# Fitting a nanobody to ferrous iron transport protein A

This site on ferrous iron transport protein A asks a binder to handle oil and charge side by side. A helix presents phenylalanine, valine and leucine among glutamate and lysine, while a neighboring strand offers backbone hydrogen bonds flanked by more charged side chains. Covering the greasy parts without stranding those charges away from water is the chemical problem. Every structure here, and every gain, loss or tie, is a computational estimate and not a measurement.

The target: MPLSMVEEGEPKTIVKVGGKEEVRKFLENLGFVDGTVVTVVSSLGGNMILKVKDSRVALGRDMASKIQVA

The starting nanobody: QVQLQESGGGLVQAGGSLRLSCAASGSIVSTNRMGWYRQAPGKQRELVAVIFYQIISWADSVKGRFTISRDNAKNTVYLQMDSLRPEDTAVYYCNAERMGPGGPDYWGQGTQVTVSS

Residues are numbered sequentially along each chain, with no antibody numbering scheme. Substitutions are always in the nanobody, and each mutant is compared with the working design, the best so far.

1. F52Y and I55L alter CDR2, where Phe52 touches the target's Glu22, Val23 and Phe26, and Ile55 rests on its Phe26, Leu27 and Leu59. The mutant is far less likely to bind, by the model. No reliable complex emerges. This greasy patch may object to an added hydroxyl, differently placed branching, or both.

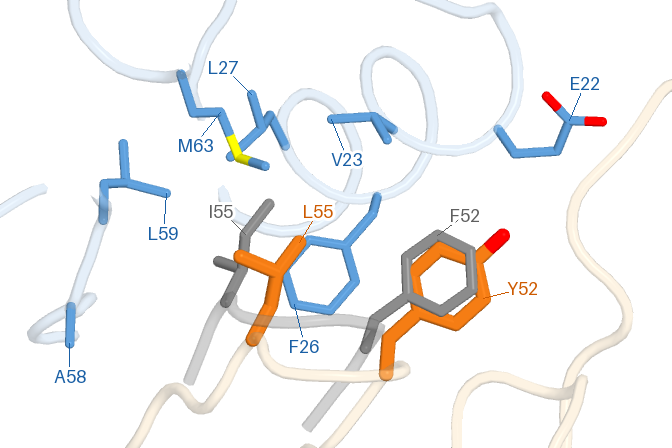
I55L and F52Y near target Val23, Phe26 and Leu59, with old side chains gray, new ones orange and target residues blue. In every panel, a dashed line is a polar contact in that particular model; the text goes by what most predictions agree on, which may be fewer bonds.

2. Y53R and S57A also fall in CDR2. Tyr53 hydrogen-bonds to target Glu22 and touches Val23, while Ser57 lies against target Leu30 and Val57 and bonds to the Arg56 backbone. Predicted affinity rises, and this becomes the working design. Arg53 forms a salt bridge with Glu22, despite the target's nearby Lys20. Ala57 gives up the hydrogen bond but keeps the packing. Either the charge pair or a less polar neighbor for Leu30 could explain the gain.

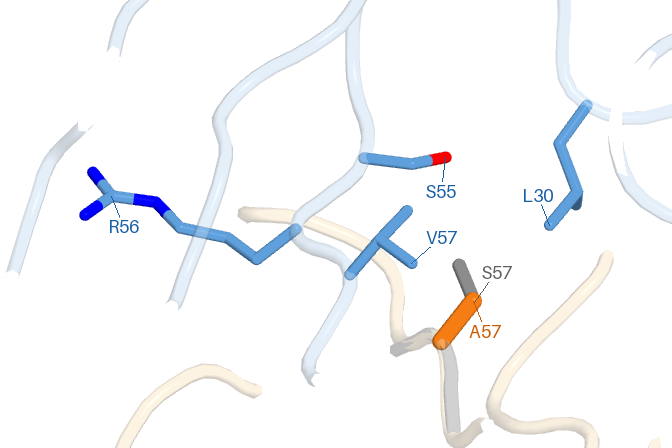
S57A beside target Leu30, Arg56 and Val57.

3. T31G changes a CDR1 residue with no lasting contact, F52L shrinks the side chain on the target helix, and M99Y replaces a CDR3 methionine lying on target Glu22, Lys25 and Phe26. The calculation strongly disfavors the mutant. Tyr99 finds no stable partner, Gly31 only grazes Glu22, and Leu52 and Arg53 both lose target Val23. Weaker coverage of the helix is a plausible cause.

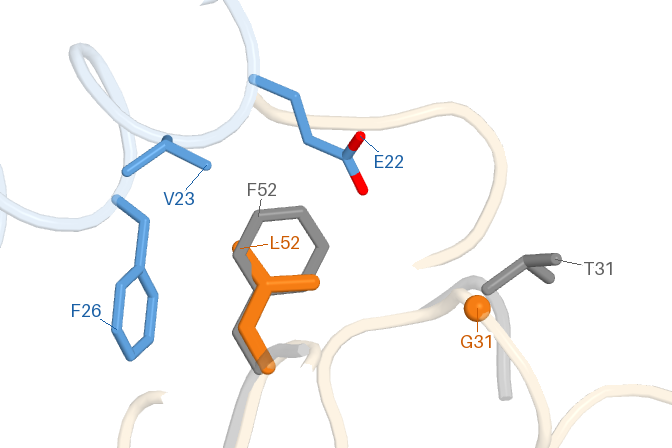
F52L and T31G with target Glu22, Val23 and Phe26.

4. R33H replaces the CDR1 arginine resting on target Phe26, F52Y modifies the ring beside it, and R53H removes the salt bridge partner of target Glu22. Predicted affinity falls sharply, with no dependable pose. Histidine is shorter than arginine and mostly neutral, so it probably stands in poorly at 53, though any of the three could be responsible.

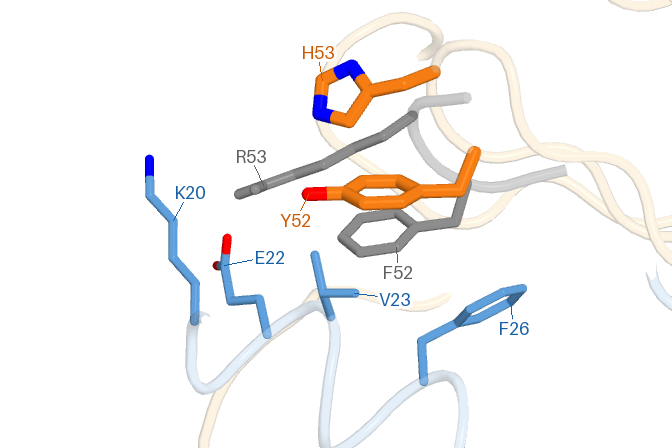
F52Y and R53H, overlaid on the earlier pose, near target Glu22 and Phe26.

5. R33A, F52L and M99Y change three residues touching target Phe26, and Q54E changes one that skims target Ala58 and Leu59. Predicted affinity holds about level, so the working design stays. Tyr99 now lies along target Glu22, Lys25 and Phe26 and hydrogen-bonds to Asn29, while Val23 again loses Leu52 and Arg53. Gains and losses may cancel. The contrast with mutant 3 suggests that trimming Arg33 lets the tyrosine settle.

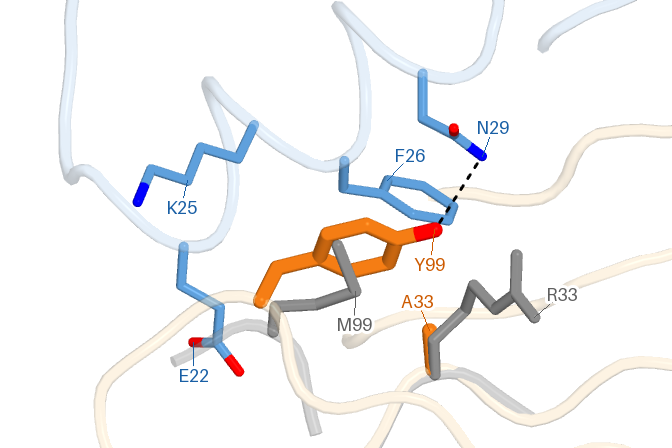
M99Y and R33A beside target Lys25, Phe26 and Asn29.

6. W58S replaces the CDR2 tryptophan that covers target Ile49, Arg56 and Ala58 and pairs backbones with Arg56. With it come M99Y on the helix and G100W, at a glycine just brushing target Glu22 and Lys25. The set is predicted to diminish binding greatly, and the model cannot place the nanobody with confidence. Serine could keep the backbone pairing, but hardly the broad cover of an indole ring.

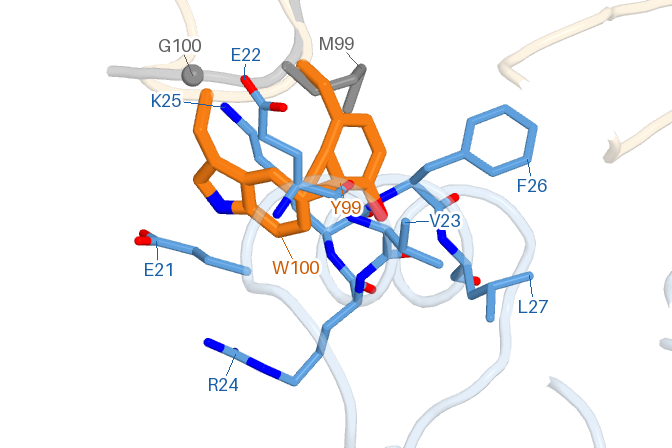
M99Y and G100W, overlaid on the earlier pose, along target Glu22, Lys25 and Phe26.

7. R33K and V50I alter two neighbors of target Phe26. A57N changes the alanine on target Leu30 and Val57, and A59V enlarges one grazing target Asp54 and Ser55. By the model, binding becomes much less likely. Yet Asn57 adds hydrogen bonds to Ser55 and the Arg56 backbone, and the only packing lost is between Met99 and target Glu22. The contacts do not explain so large a drop.

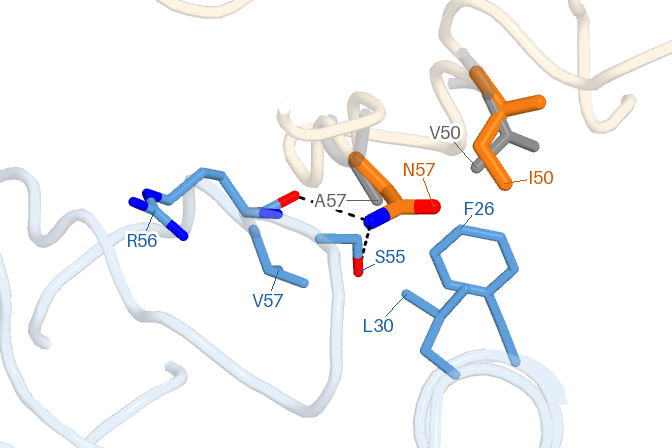
A57N and V50I among target Phe26, Leu30, Ser55 and Arg56.

8. R33F, F52L and M99Y rework the side chains around target Phe26, and A57W replaces the methyl group against target Leu30 and Val57. This combination is heavily disfavored by the calculation, which gives no trustworthy complex. Mutant 5 tolerates Leu52 and Tyr99, so suspicion falls on the bulky rings at 33 and 57.

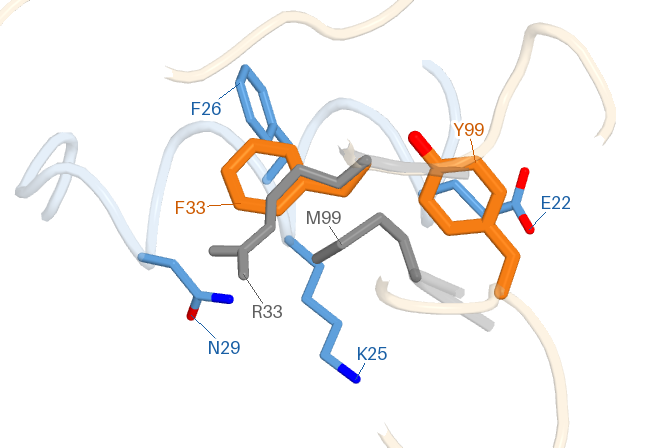
M99Y and R33F, overlaid on the earlier pose, near target Phe26 and Asn29.

9. V50F and F52M change two contacts with target Phe26, while R53E reverses the charge facing target Glu22. Predicted affinity drops steeply, and the pose is uncertain. Repulsion between the glutamates is a reasonable guess, as is crowding at 50.

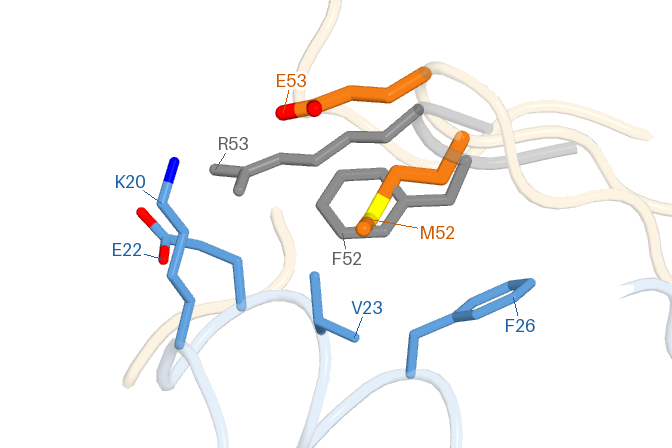
F52M and R53E near target Lys20, Glu22 and Phe26.

10. F52L on the helix is combined with A57R, next to target Leu30, and W58Y, over target Ile49 and Arg56. The mutant is much less likely to bind, by the model, and has no convincing placement. Arginine may be too long and too charged for this spot, and tyrosine offers less surface than tryptophan.

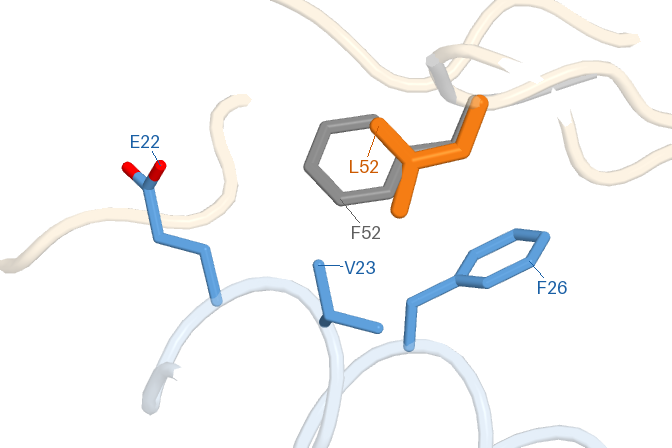
F52L, overlaid on the earlier pose, with target Glu22, Val23 and Phe26.

11. F52V shortens the side chain over target Val23 and Phe26, R53L replaces the partner of target Glu22, and I55F puts a ring where isoleucine meets target Leu27 and Leu59. A large loss of binding is predicted, without a reliable pose. All three newcomers are hydrophobic, which suggests that grease cannot substitute for shape or for a polar partner to Glu22.

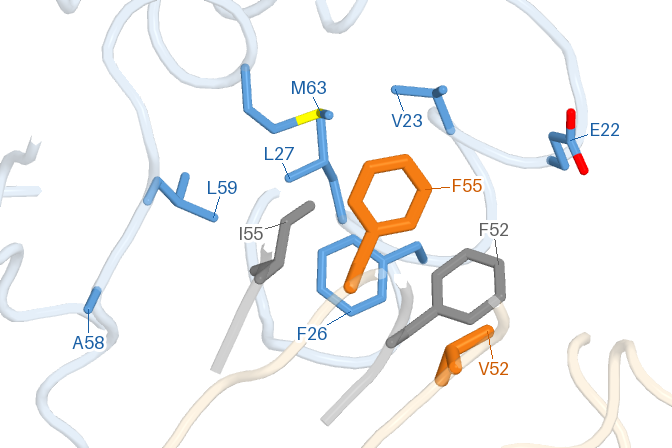
I55F and F52V near target Val23, Phe26, Leu27 and Leu59.

12. V50L and F52R alter residues against target Phe26, and W58M replaces the ring over target Ile49, Arg56 and Ala58. The calculation comes down hard against them and settles on no clear complex. A charge in the greasy patch and thinner cover on the strand could each be costly.

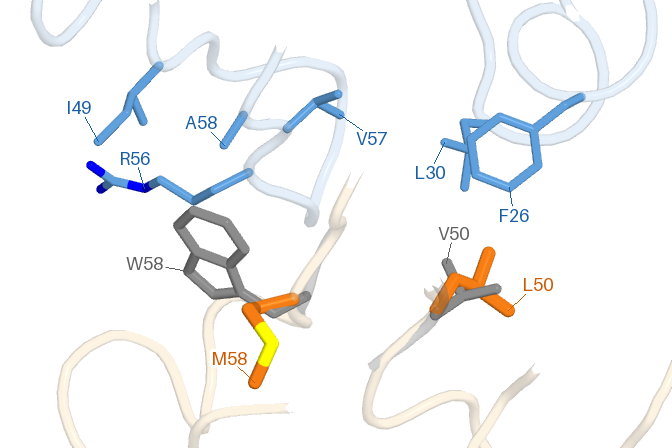
W58M and V50L, overlaid on the earlier pose, near target Phe26, Ile49 and Arg56.

13. R33A and M99Y revisit two neighbors of target Phe26, while R53Y swaps the salt bridge to target Glu22 for the original tyrosine. The trio is predicted to boost binding and enters the working design. Ala33 still touches Phe26, and Tyr99 spreads along the helix to hydrogen-bond with target Asn29. Tyr53 bonds to Glu22 and packs against it and Val23. Fuller coverage of the helix probably helps, and a salt bridge from 53 appears dispensable.

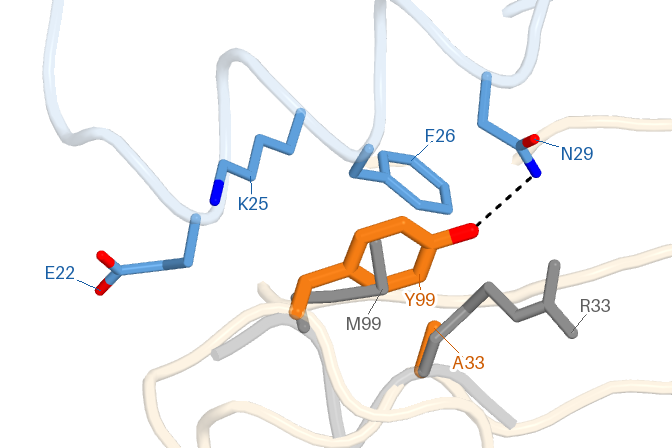
M99Y and R33A with target Glu22, Lys25, Phe26 and Asn29.

14. T31G removes a side chain with no steady partner, and F52L replaces the ring on target Glu22, Val23 and Phe26. Predicted affinity falls. Leu52 keeps Val23 and Phe26 but misses Glu22, Ile55 slips off target Leu27, and Gly31 adds no contact. The lost packing seems to go uncompensated.

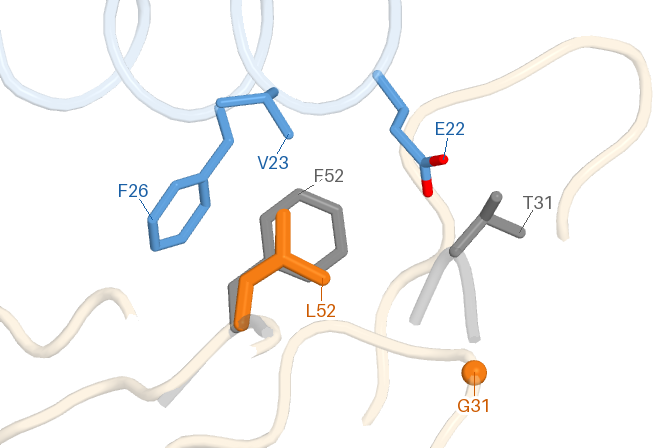
T31G and F52L beside target Glu22, Val23 and Phe26.

15. The same T31G and F52L are joined by N32T in CDR1 and D105N in CDR3, neither at a residue in regular contact with the target. This mutant is favored by the calculation, and all four substitutions carry forward. Thr32 and Asn105 make no steady contact either, but the nanobody's unchanged Arg98 now forms a salt bridge with target Glu22, which Tyr99 leaves. Comparison with mutant 14 credits N32T, D105N or both. Perhaps removing the negative charge of Asp105 frees Arg98 to reach across.

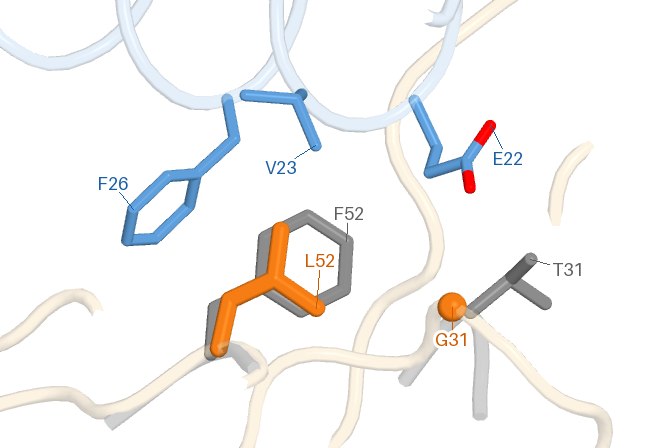
F52L and T31G facing target Glu22, Val23 and Phe26.

16. V50Y and A57F put aromatic rings in place of the small residues touching target Phe26 and Leu30, respectively. Predicted affinity plunges. Both contacts survive, and Phe57 even reaches target Ser55. Crowding is possible, but the contacts themselves show no clear cause.

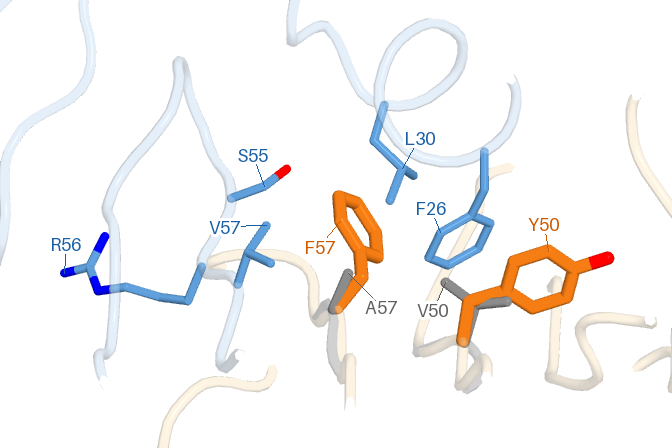
A57F and V50Y near target Phe26, Leu30 and Ser55.

17. G31S adds a side chain where glycine skims target Glu22, and R98G removes the arginine paired with that glutamate. The result is less likely to bind, by the model. Ser31, Leu52 and Tyr99 now pack against Glu22, but the salt bridge is gone and Tyr99 loses its packing on target Asn29. Extra touching apparently cannot replace the charge pair.

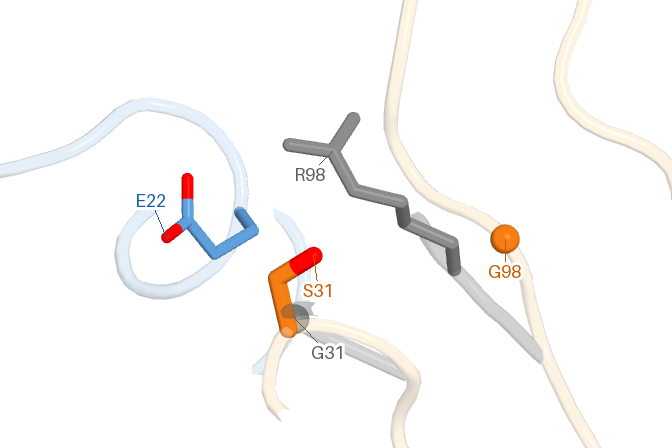
R98G and G31S around target Glu22.

18. Y53T shortens the residue bonded to target Glu22 and packed on Val23, while G100R replaces a glycine at the fringe of target Lys25. The pair is predicted to diminish binding severely, leaving no credible pose. Threonine may not reach Glu22, and arginine may repel Lys25 or restrict the loop.

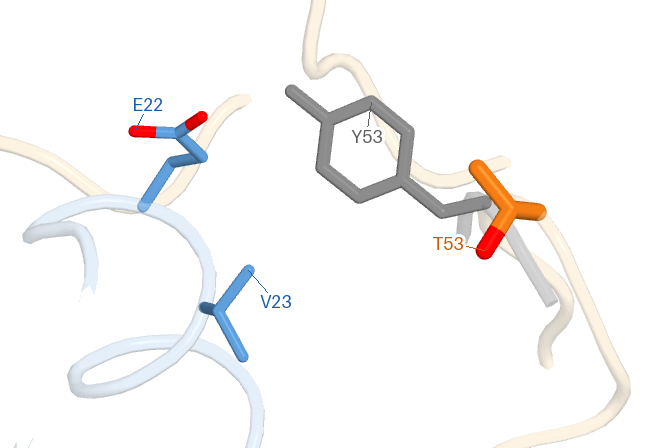
Y53T, overlaid on the earlier pose, by target Glu22 and Val23.

19. Y53F and Y99T replace the tyrosines bonded to target Glu22 and Asn29. I55R changes a contact with target Phe26 and Leu59, and I56V trims the residue whose backbone pairs with target Ala58. The calculation strongly disfavors this set and finds no secure arrangement. Lost hydrogen bonds and a charge in the hydrophobic patch are both plausible reasons.

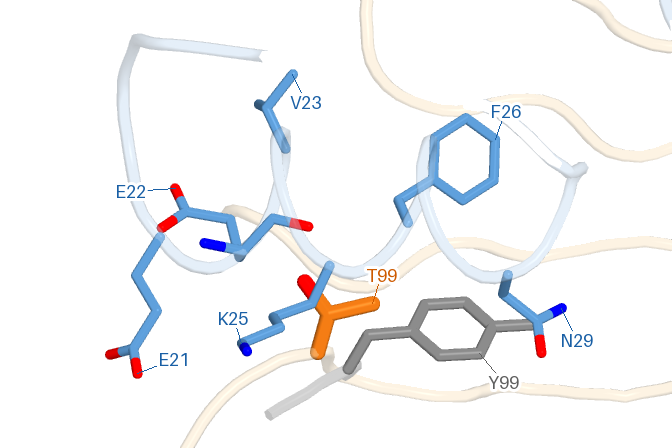
Y99T, overlaid on the earlier pose, near target Lys25, Phe26 and Asn29.

The best design overall is mutant 15, which differs from the start by T31G, N32T, R33A, F52L, S57A, M99Y and D105N. Its interface is confidently modelled, and it is predicted to be far more likely to bind than the starting nanobody.

Its sequence: QVQLQESGGGLVQAGGSLRLSCAASGSIVSGTAMGWYRQAPGKQRELVAVILYQIIAWADSVKGRFTISRDNAKNTVYLQMDSLRPEDTAVYYCNAERYGPGGPNYWGQGTQVTVSS

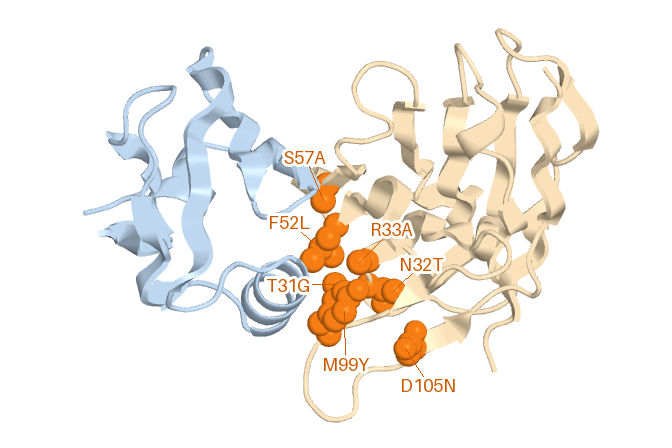
The final complex, with the target pale blue, the nanobody pale orange and side chains that differ from the start as orange spheres.

So what does this target want? On the helix, the predictions favor enclosing target Phe26 with the nanobody's Ala33, Val50, Leu52, Ile55 and Tyr99, although leucine at 52 wins only alongside other changes. They also favor polar partners at the edges: Tyr53 and Arg98 for target Glu22, and the Tyr99 hydroxyl for target Asn29.

On the strand, the favored designs pair the backbones of the nanobody's Ile56 and Trp58 with target Ala58 and Arg56, and keep the large Trp58 ring over target Ile49. A small residue at 57 faces target Leu30, and the framework's Asp60, never varied here, forms salt bridges with target Lys51 and Arg56.

The predictions disfavor mutants that enlarge the nanobody's positions 50 or 57, replace Ile55 or Trp58, put charge in the hydrophobic patch, or take away a partner of target Glu22 without supplying another. Because substitutions always come in groups, these are patterns and not verdicts on single residues. Overall, the calculation favors a compact hydrophobic center with well-placed polar groups around it.